# Designing a minibinder against a Micrococcaceae HEAT repeat protein

The target was a HEAT repeat domain-containing protein from Micrococcaceae.

Target sequence: MDRHDWDVHLPEPHRPRPDAGPVPPAAVLAGLESEDWQVREAACRVAGGQGVTEAERALEGLLADPDPRVRSAAAHALGTVGRESAARVLHGLVMDPDSVLASAAEEALERIAERLGRPDLRPGTDY

Starting binder sequence: SAEEEKRAKYINLIVQTYGQAMKEGGYSDEEIEKIIEKLEKVLEKLSLEELVKLAKETLEEAAAQ

This is the structural model for those sequences.
């Protein structure tokens, strides 16, 4: 595709781009701080999908988000980027009354334990 | 102000995402700076609501990749 064609089409601010590349970590972090839950949820999904390790602390905070869809997305994203501190929080969530969040926390713990070589972090263990 | 800070955050999110996509598309840093300046001028005319919608759409498209 010609770079000049790209220049002509880029600055339409209300038109989403079909081939958006990786979102920079700073933009992901800004999205995680949005007052709009849909922006926060989408930012969680990007953080997990792109492996944005810089987002771990913000994602841990979003496990307590007022919107259940944001909480679930944050838990899933932590499966990709979370470490031991995230695992501690997630262990508290495997019995959460929100069954979607509890299931996401279990899945996240399995992924963290595998990625870190830490079977003691798996759900159902006393670590 | 609080609204101006929110607007700046959404504008930065959109600009950074477009800038990264142009970089991967082979634009030089100088070309990117010129295009981003034009984009910022357009975004500064949008309402907070319009900026939020565009930021959401930008992130949703990236998440679908």
């Amino acid at each position: 595709m010609d770079r000049h064609d790209w220049d002509v089409h880029l600055p339409e601010p209300h038109r989403p781009r079909p081939d958006a590349g990786p979102v920079p970590p700073a933009a992901v972090l800004a999205g995680l701080e949005s007052e709009d839950w849909q922006v926060r949820e989408a930012a969680c999904r990007v953080a997990g999908g792109q492996g944005v390790t810089e987002a771990e602390r913000a994602l841990e905070g979003l496990l307590a988000d007022p919107d259940p869809r944001v909480r679930s997305a944050a838990a899933h994203a932590l499966g990709t980027v979370g470490r031991e501190s995230a695992a501690r929080v997630l262990h508290g969530l495997v019995m959460d009354p929100d069954s979607v969040l509890a299931s996401a926390a279990e899945e996240a713990l399995e992924r963290i334990a595998e990625r870190l070589g830490r079977p003691d972090l798996r759900p159902g263990t006393d670590y | 102000s609080a609204e101006e800070e929110k607007r700046a955050k959404y504008i930065n999110l959109i600009v950074q995402t477009y800038g990264q996509a142009m970089k991967e598309g082979g634009y030089s840093d100088e070309e990117i700076e010129k295009i981003i300046e034009k984009l910022e001028k357009v975004l500064e005319k949008l309402s907070l609501e319009e900026l939020v919608k565009l930021a959401k759409e930008t992130l949703e498209e990236a998440a679908a990749q």

The structures and outcomes described here are all model predictions, and none was tested at the bench.

## 1. Candidate M22L

M22L replaced Met22 in helix 1 of the starting binder, which could not be placed reliably enough to assign contacts. The model indicated improved binding, and this candidate became the baseline. Leu22 made no consistent contact with the target, so any benefit was probably indirect, perhaps from the less flexible leucine steadying the binder's fold.

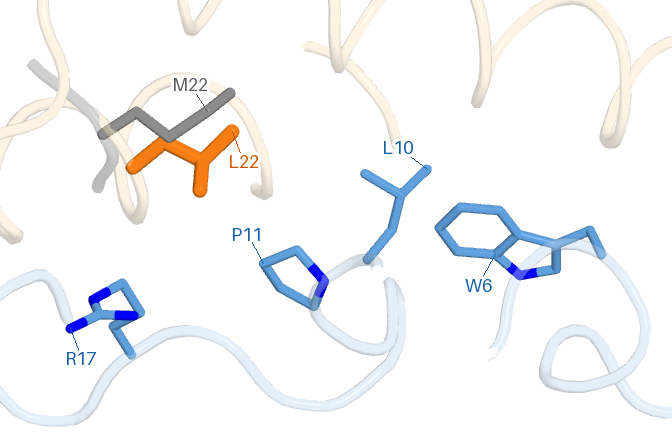
M22L, with the old side chain in gray, the new one in orange, and target residues Trp6, Leu10, Pro11 and Arg17 in blue. Throughout, dashed lines are the polar contacts of just the one model drawn; the text goes by what most predictions agree on, which may be fewer bonds.

## 2. Candidate L59I

Binder Leu59, in helix 3, rested against the target's helical residues Ala42, Ala43 and Val46. After L59I, the binder was predicted to bind about as before, and the baseline was kept. Ile59 had no stable target contact and the binder adopted a different pose, so the tie did not show that isoleucine fitted the same hydrophobic patch.

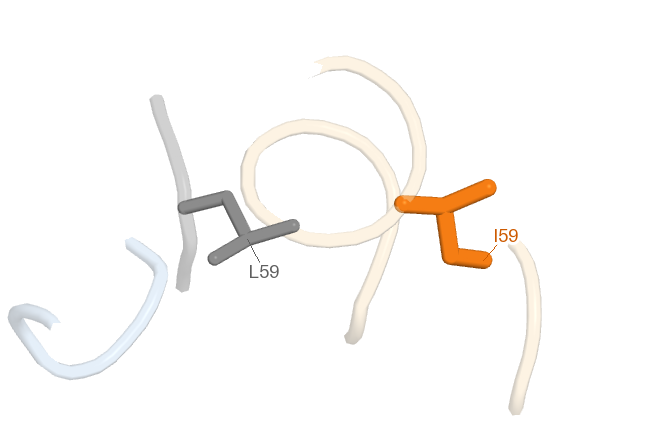
L59I, with the old binder laid onto the new pose and no target residue near enough to draw.

## 3. Candidate E24V

E24V replaced binder Glu24, a helix 1 residue that only grazed target Asp19 and Pro22. Computed binding was weaker, so Glu24 stayed. The candidate had no reliable pose. Valine's β-branched side chain is poorly suited to helices, which may have mattered more than those faint contacts.

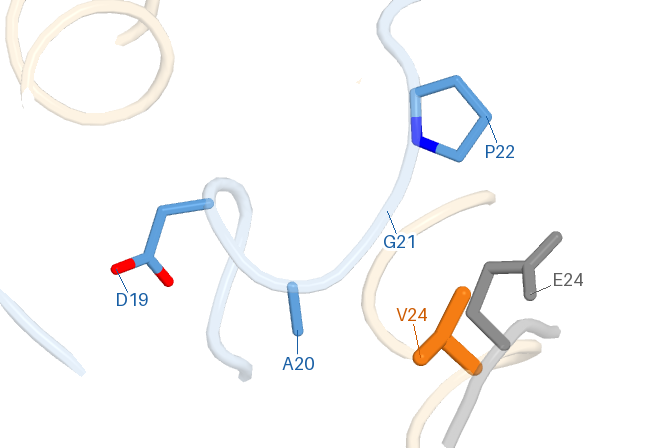
E24V beside target Asp19, Ala20, Gly21 and Pro22.

## 4. Candidate E24R

E24R reversed the charge of the same glutamate at the edge of target Asp19 and Pro22. The model predicted severely impaired binding, and the replacement was dropped. Again no dependable pose emerged, although arginine favors helices and might have paired with Asp19. Together with E24V, this suggested that the negative charge was useful, possibly within the binder itself.

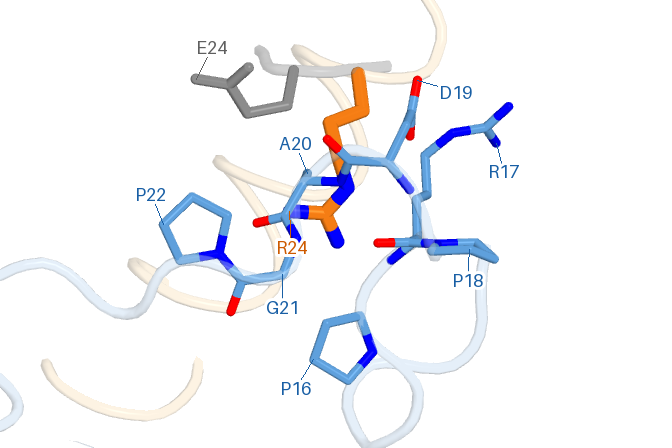
E24R laid onto the earlier design's pose, alongside target residues Pro16 through Pro22.

## 5. Candidate Y27Q

Binder Tyr27, in the loop after helix 1, had no persistent partner on the target. With Y27Q, the binder was expected to bind much as before, and the baseline stood. Gln27 found no partner either, consistent with a position that contributed little to the interface in this pose.

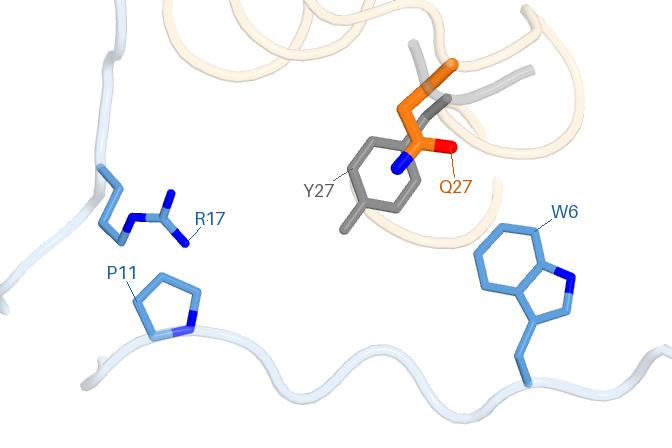
Y27Q with target Trp6, Pro11 and Arg17.

## 6. Candidate G25A

G25A added a methyl group to binder Gly25, which sat late in helix 1 without a regular target contact. The calculation gave tighter binding, making this the new baseline.

Ala25 packed against target Pro18, and the pose shifted. Binder Tyr27 now lay against target Arg15, binder Glu31 formed a salt bridge with that arginine, and binder Ile35 met target Pro11. Alanine probably stabilized the helix while offering the proline ring a small nonpolar surface.

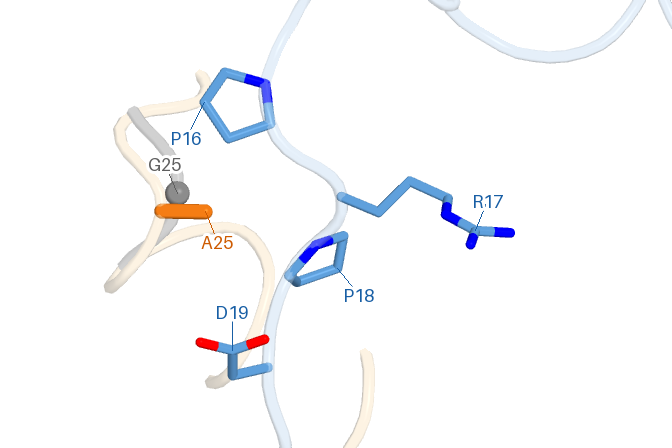
G25A with target Pro16, Arg17, Pro18 and Asp19.

## 7. Candidate Y27F

Y27F removed the hydroxyl from the binder's loop residue Tyr27, now in contact with target Arg15. Modelled binding was greatly impaired, and tyrosine was retained. The candidate could not be positioned with confidence. The loop may need a polar group here, which would fit the earlier tolerance of glutamine, although that comparison preceded the pose shift.

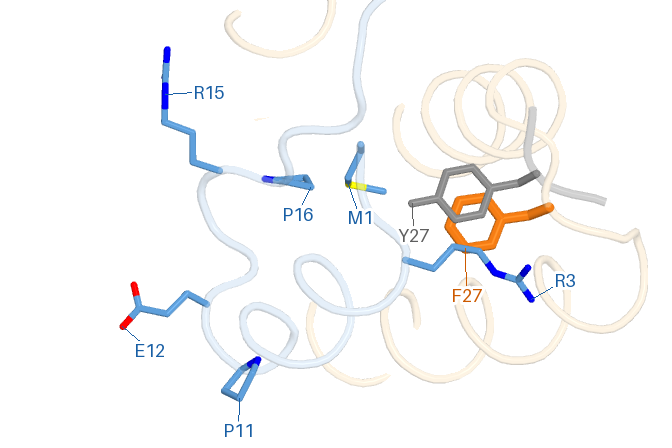
Y27F amid target residues including Pro11, Glu12, Arg15 and Pro16.

## 8. Candidate Q20Y

Gln20, in binder helix 1, lay against target Pro22 and Pro24. After Q20Y, the binder was predicted to bind more loosely, so the baseline was unchanged. Tyr20 touched both prolines, but binder Glu24 lost its contact with target Pro22. Aromatic rings often pair well with proline, yet this bulky one may have displaced its neighbor.

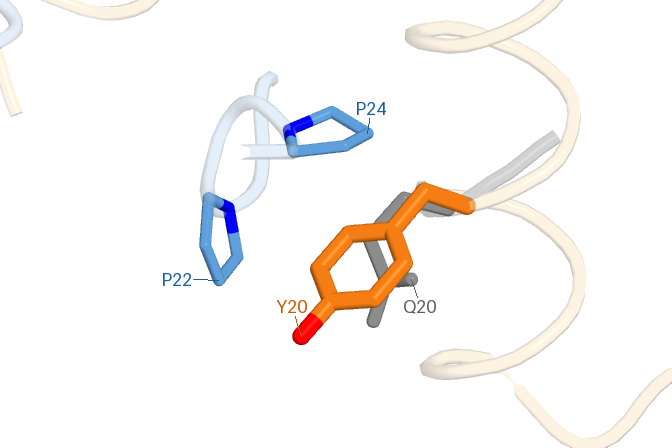
Q20Y with target Pro22 and Pro24.

## 9. Candidate K6A

K6A shortened binder Lys6, in helix 1, which packed against target Glu35 and formed a salt bridge with it. The model showed essentially unaltered binding, and the replacement was not adopted.

Ala6 had no lasting target contact, and the pose shifted. Target Arg15 exchanged binder Tyr27 and Glu31 for Tyr18 and a salt bridge with Glu61. Binder Tyr18 also reached target Pro16, while binder Gln65 left target Ala20. The gains may have offset the losses.

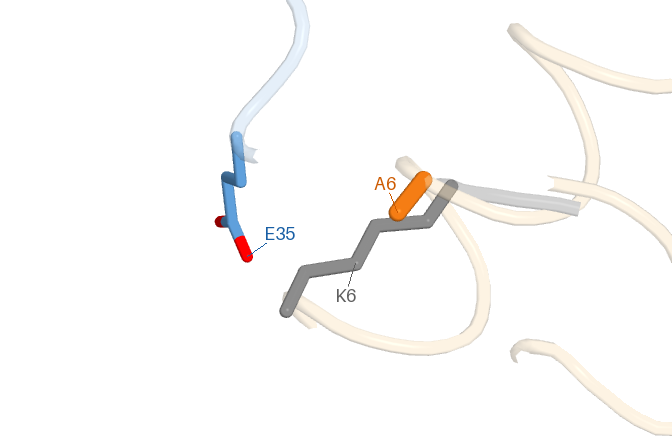
K6A with target Glu35.

## 10. Candidate K56M

K56M replaced binder Lys56, in helix 3, which leaned on target Gln38 and hydrogen-bonded to it. Binding was computed to be far weaker, and lysine stayed. No trustworthy pose was found. Methionine has a similarly long side chain but lacks the charged amino group, so the hydrogen bond or the charge was probably important.

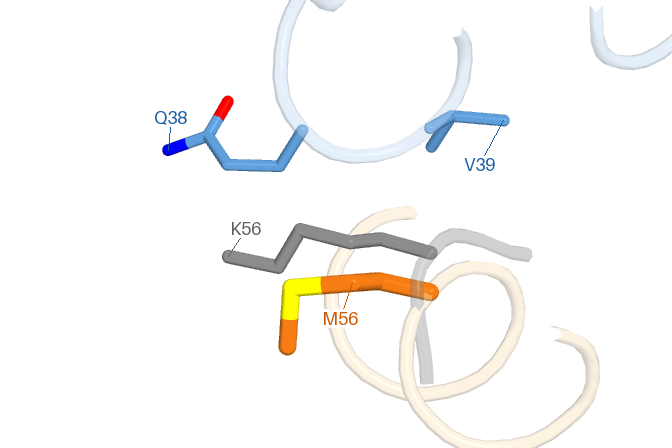
K56M with target Gln38 and Val39.

## 11. Candidate E31W

Binder Glu31, in helix 2, held a salt bridge with target Arg15. Following E31W, expected binding was about the same, and the baseline remained. Trp31 packed against target Pro11 and Glu12 and hydrogen-bonded to the latter, apparently an even trade for the ion pair.

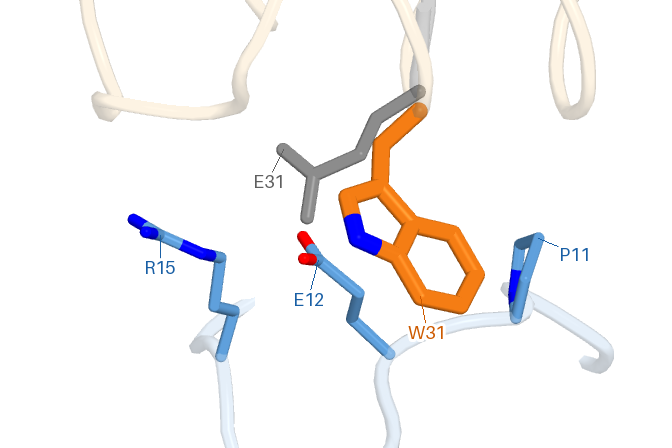
E31W with target Pro11, Glu12 and Arg15.

## 12. Candidate Q16M

Q16M replaced binder Gln16, in helix 1, which only brushed target Pro24, Ala26 and Ala27. The model pointed to improved binding, and the replacement joined the baseline. Met16 settled against target Ala26 and Ala27, while binder Leu54 gained contact with target Trp6. A flexible nonpolar chain likely suited the alanine methyl groups better than a polar amide had.

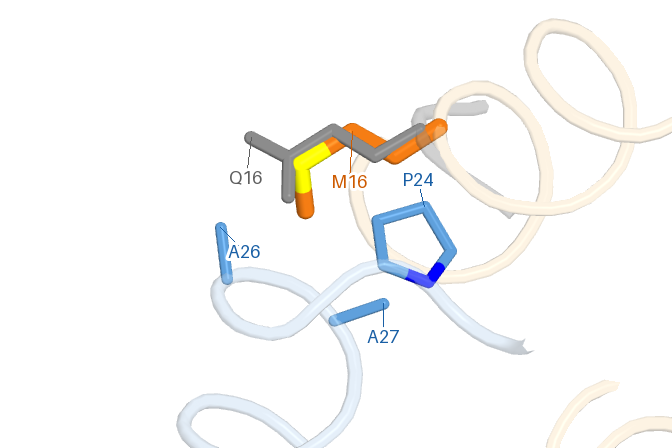
Q16M with target Pro24, Ala26 and Ala27.

## 13. Candidate E61D

Binder Glu61, in helix 3, formed a salt bridge with target Arg3. After E61D, the binder was predicted to hold about as well, and glutamate was kept. The shorter Asp61 made no regular target contact, suggesting that this bridge had added little.

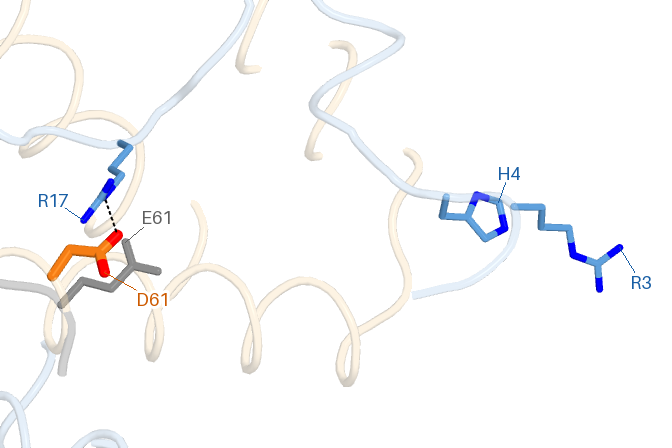
E61D with target Arg3, His4 and Arg17.

## 14. Candidate K9W

K9W put a large aromatic group in place of binder Lys9, a helix 1 residue in marginal contact with target Glu33. Computed binding weakened, and the candidate was set aside. Trp9 lay against target Leu10 and Glu12 in a different pose. The ring may have drawn the binder into a less favorable arrangement.

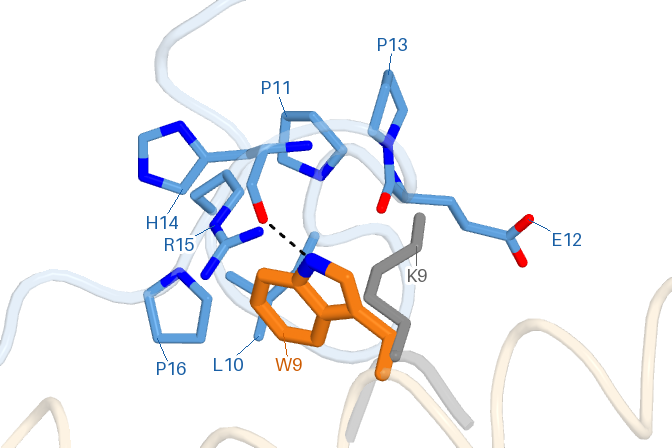
K9W, with the old binder laid onto the new pose, beside target residues Leu10 through Pro16.

## 15. Candidate V42E

V42E introduced a charge at binder Val42, in helix 2, which touched target Met1 and His9. Modelled binding improved, and this candidate became the baseline.

Glu42 had no consistent target partner. As the pose shifted, binder Ile14 and Ile35 left target Trp6 and Pro11, respectively, and binder Tyr18 lost a hydrogen bond to target Asp7. These contacts did not explain the gain, though glutamate may have suited the helix better than valine.

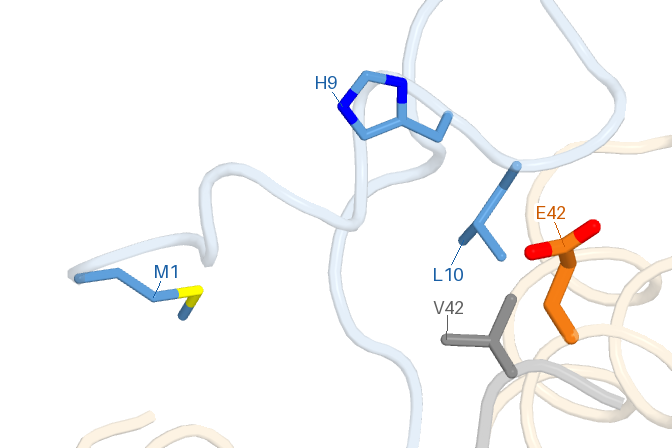
V42E with target Met1, His9 and Leu10.

## 16. Candidate Y10I

Binder Tyr10, in helix 1, rested on target Ser34 and formed a hydrogen bond with it. After Y10I, the binder was expected to bind much more loosely, so tyrosine stayed. Ile10 made no sustained target contact, probably because it lacked tyrosine's reach and hydroxyl.

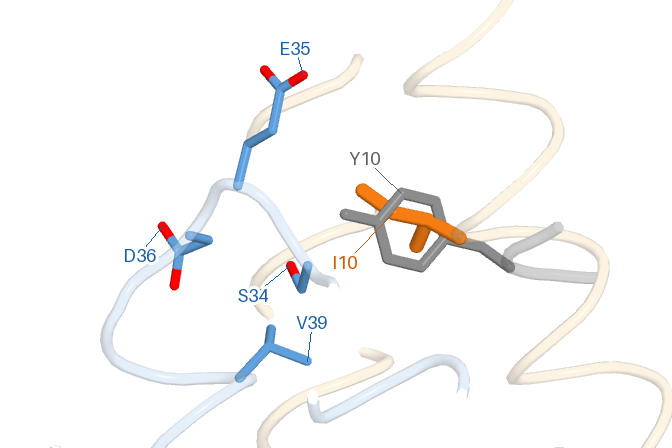
Y10I with target Ser34, Glu35, Asp36 and Val39.

## 17. Candidate Y10L

Y10L exchanged the same tyrosine, the partner of target Ser34, for leucine. The calculation gave far weaker binding, and the baseline was retained. Leu10 only skimmed Ser34, while binder Ile35 gained contact with target Trp6. Since helix-friendly leucine fared like isoleucine, loss of the ring and its hydrogen bond was a likelier cause than β-branching.

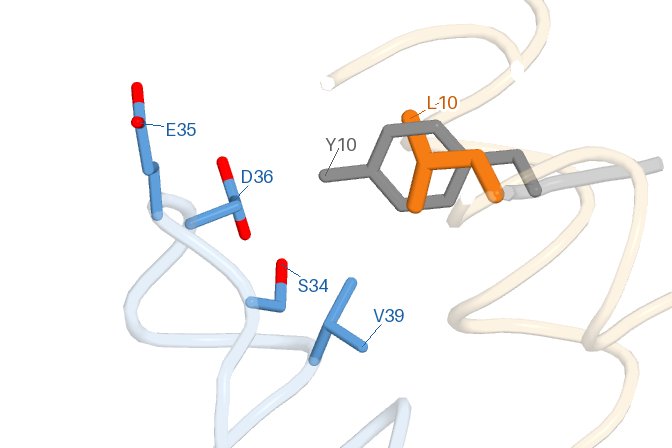
Y10L with target Ser34, Glu35, Asp36 and Val39.

## The final design and what the predictions favored

The best design carried M22L, G25A, Q16M and V42E. It had a confidently modelled interface and was predicted to bind far better than the starting binder.

Final binder sequence: SAEEEKRAKYINLIVMTYGQALKEAGYSDEEIEKIIEKLEKELEKLSLEELVKLAKETLEEAAAQ

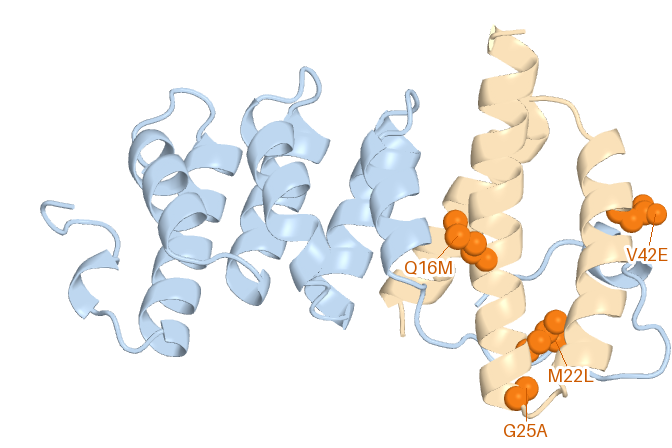
The final complex, with the target in pale blue, the binder in pale orange, and side chains that differ from the start as orange spheres.

The predictions favored a largely nonpolar interface carried by binder helices 1 and 3. On the target's helices, binder Leu13 and Met16 covered Ala26, Ala27 and Ala30, while binder Leu59 met Ala42, Ala43 and Val46, along with the target's loop residue Val23. Along that proline-rich loop, binder Tyr18, Ala21 and Leu22 gathered at target Pro18, and binder Gln20 and Glu24 met target Pro24 and Pro22, respectively.

The sharpest preferences were for binder side chains with polar ends: Tyr10 at target Ser34, Lys56 at target Gln38, Tyr27 once it lay against target Arg15, and the acidic Glu24. Helix-friendly Ala25 and Glu42 were also favored, possibly for supporting the fold, whereas the salt bridges from binder positions 6, 31 and 61 could each be lost with little predicted change.

The predictions argued against aliphatic replacements at binder position 10, methionine at 56, phenylalanine at 27, valine or arginine at 24, and the bulky aromatics tried at 9 and 20.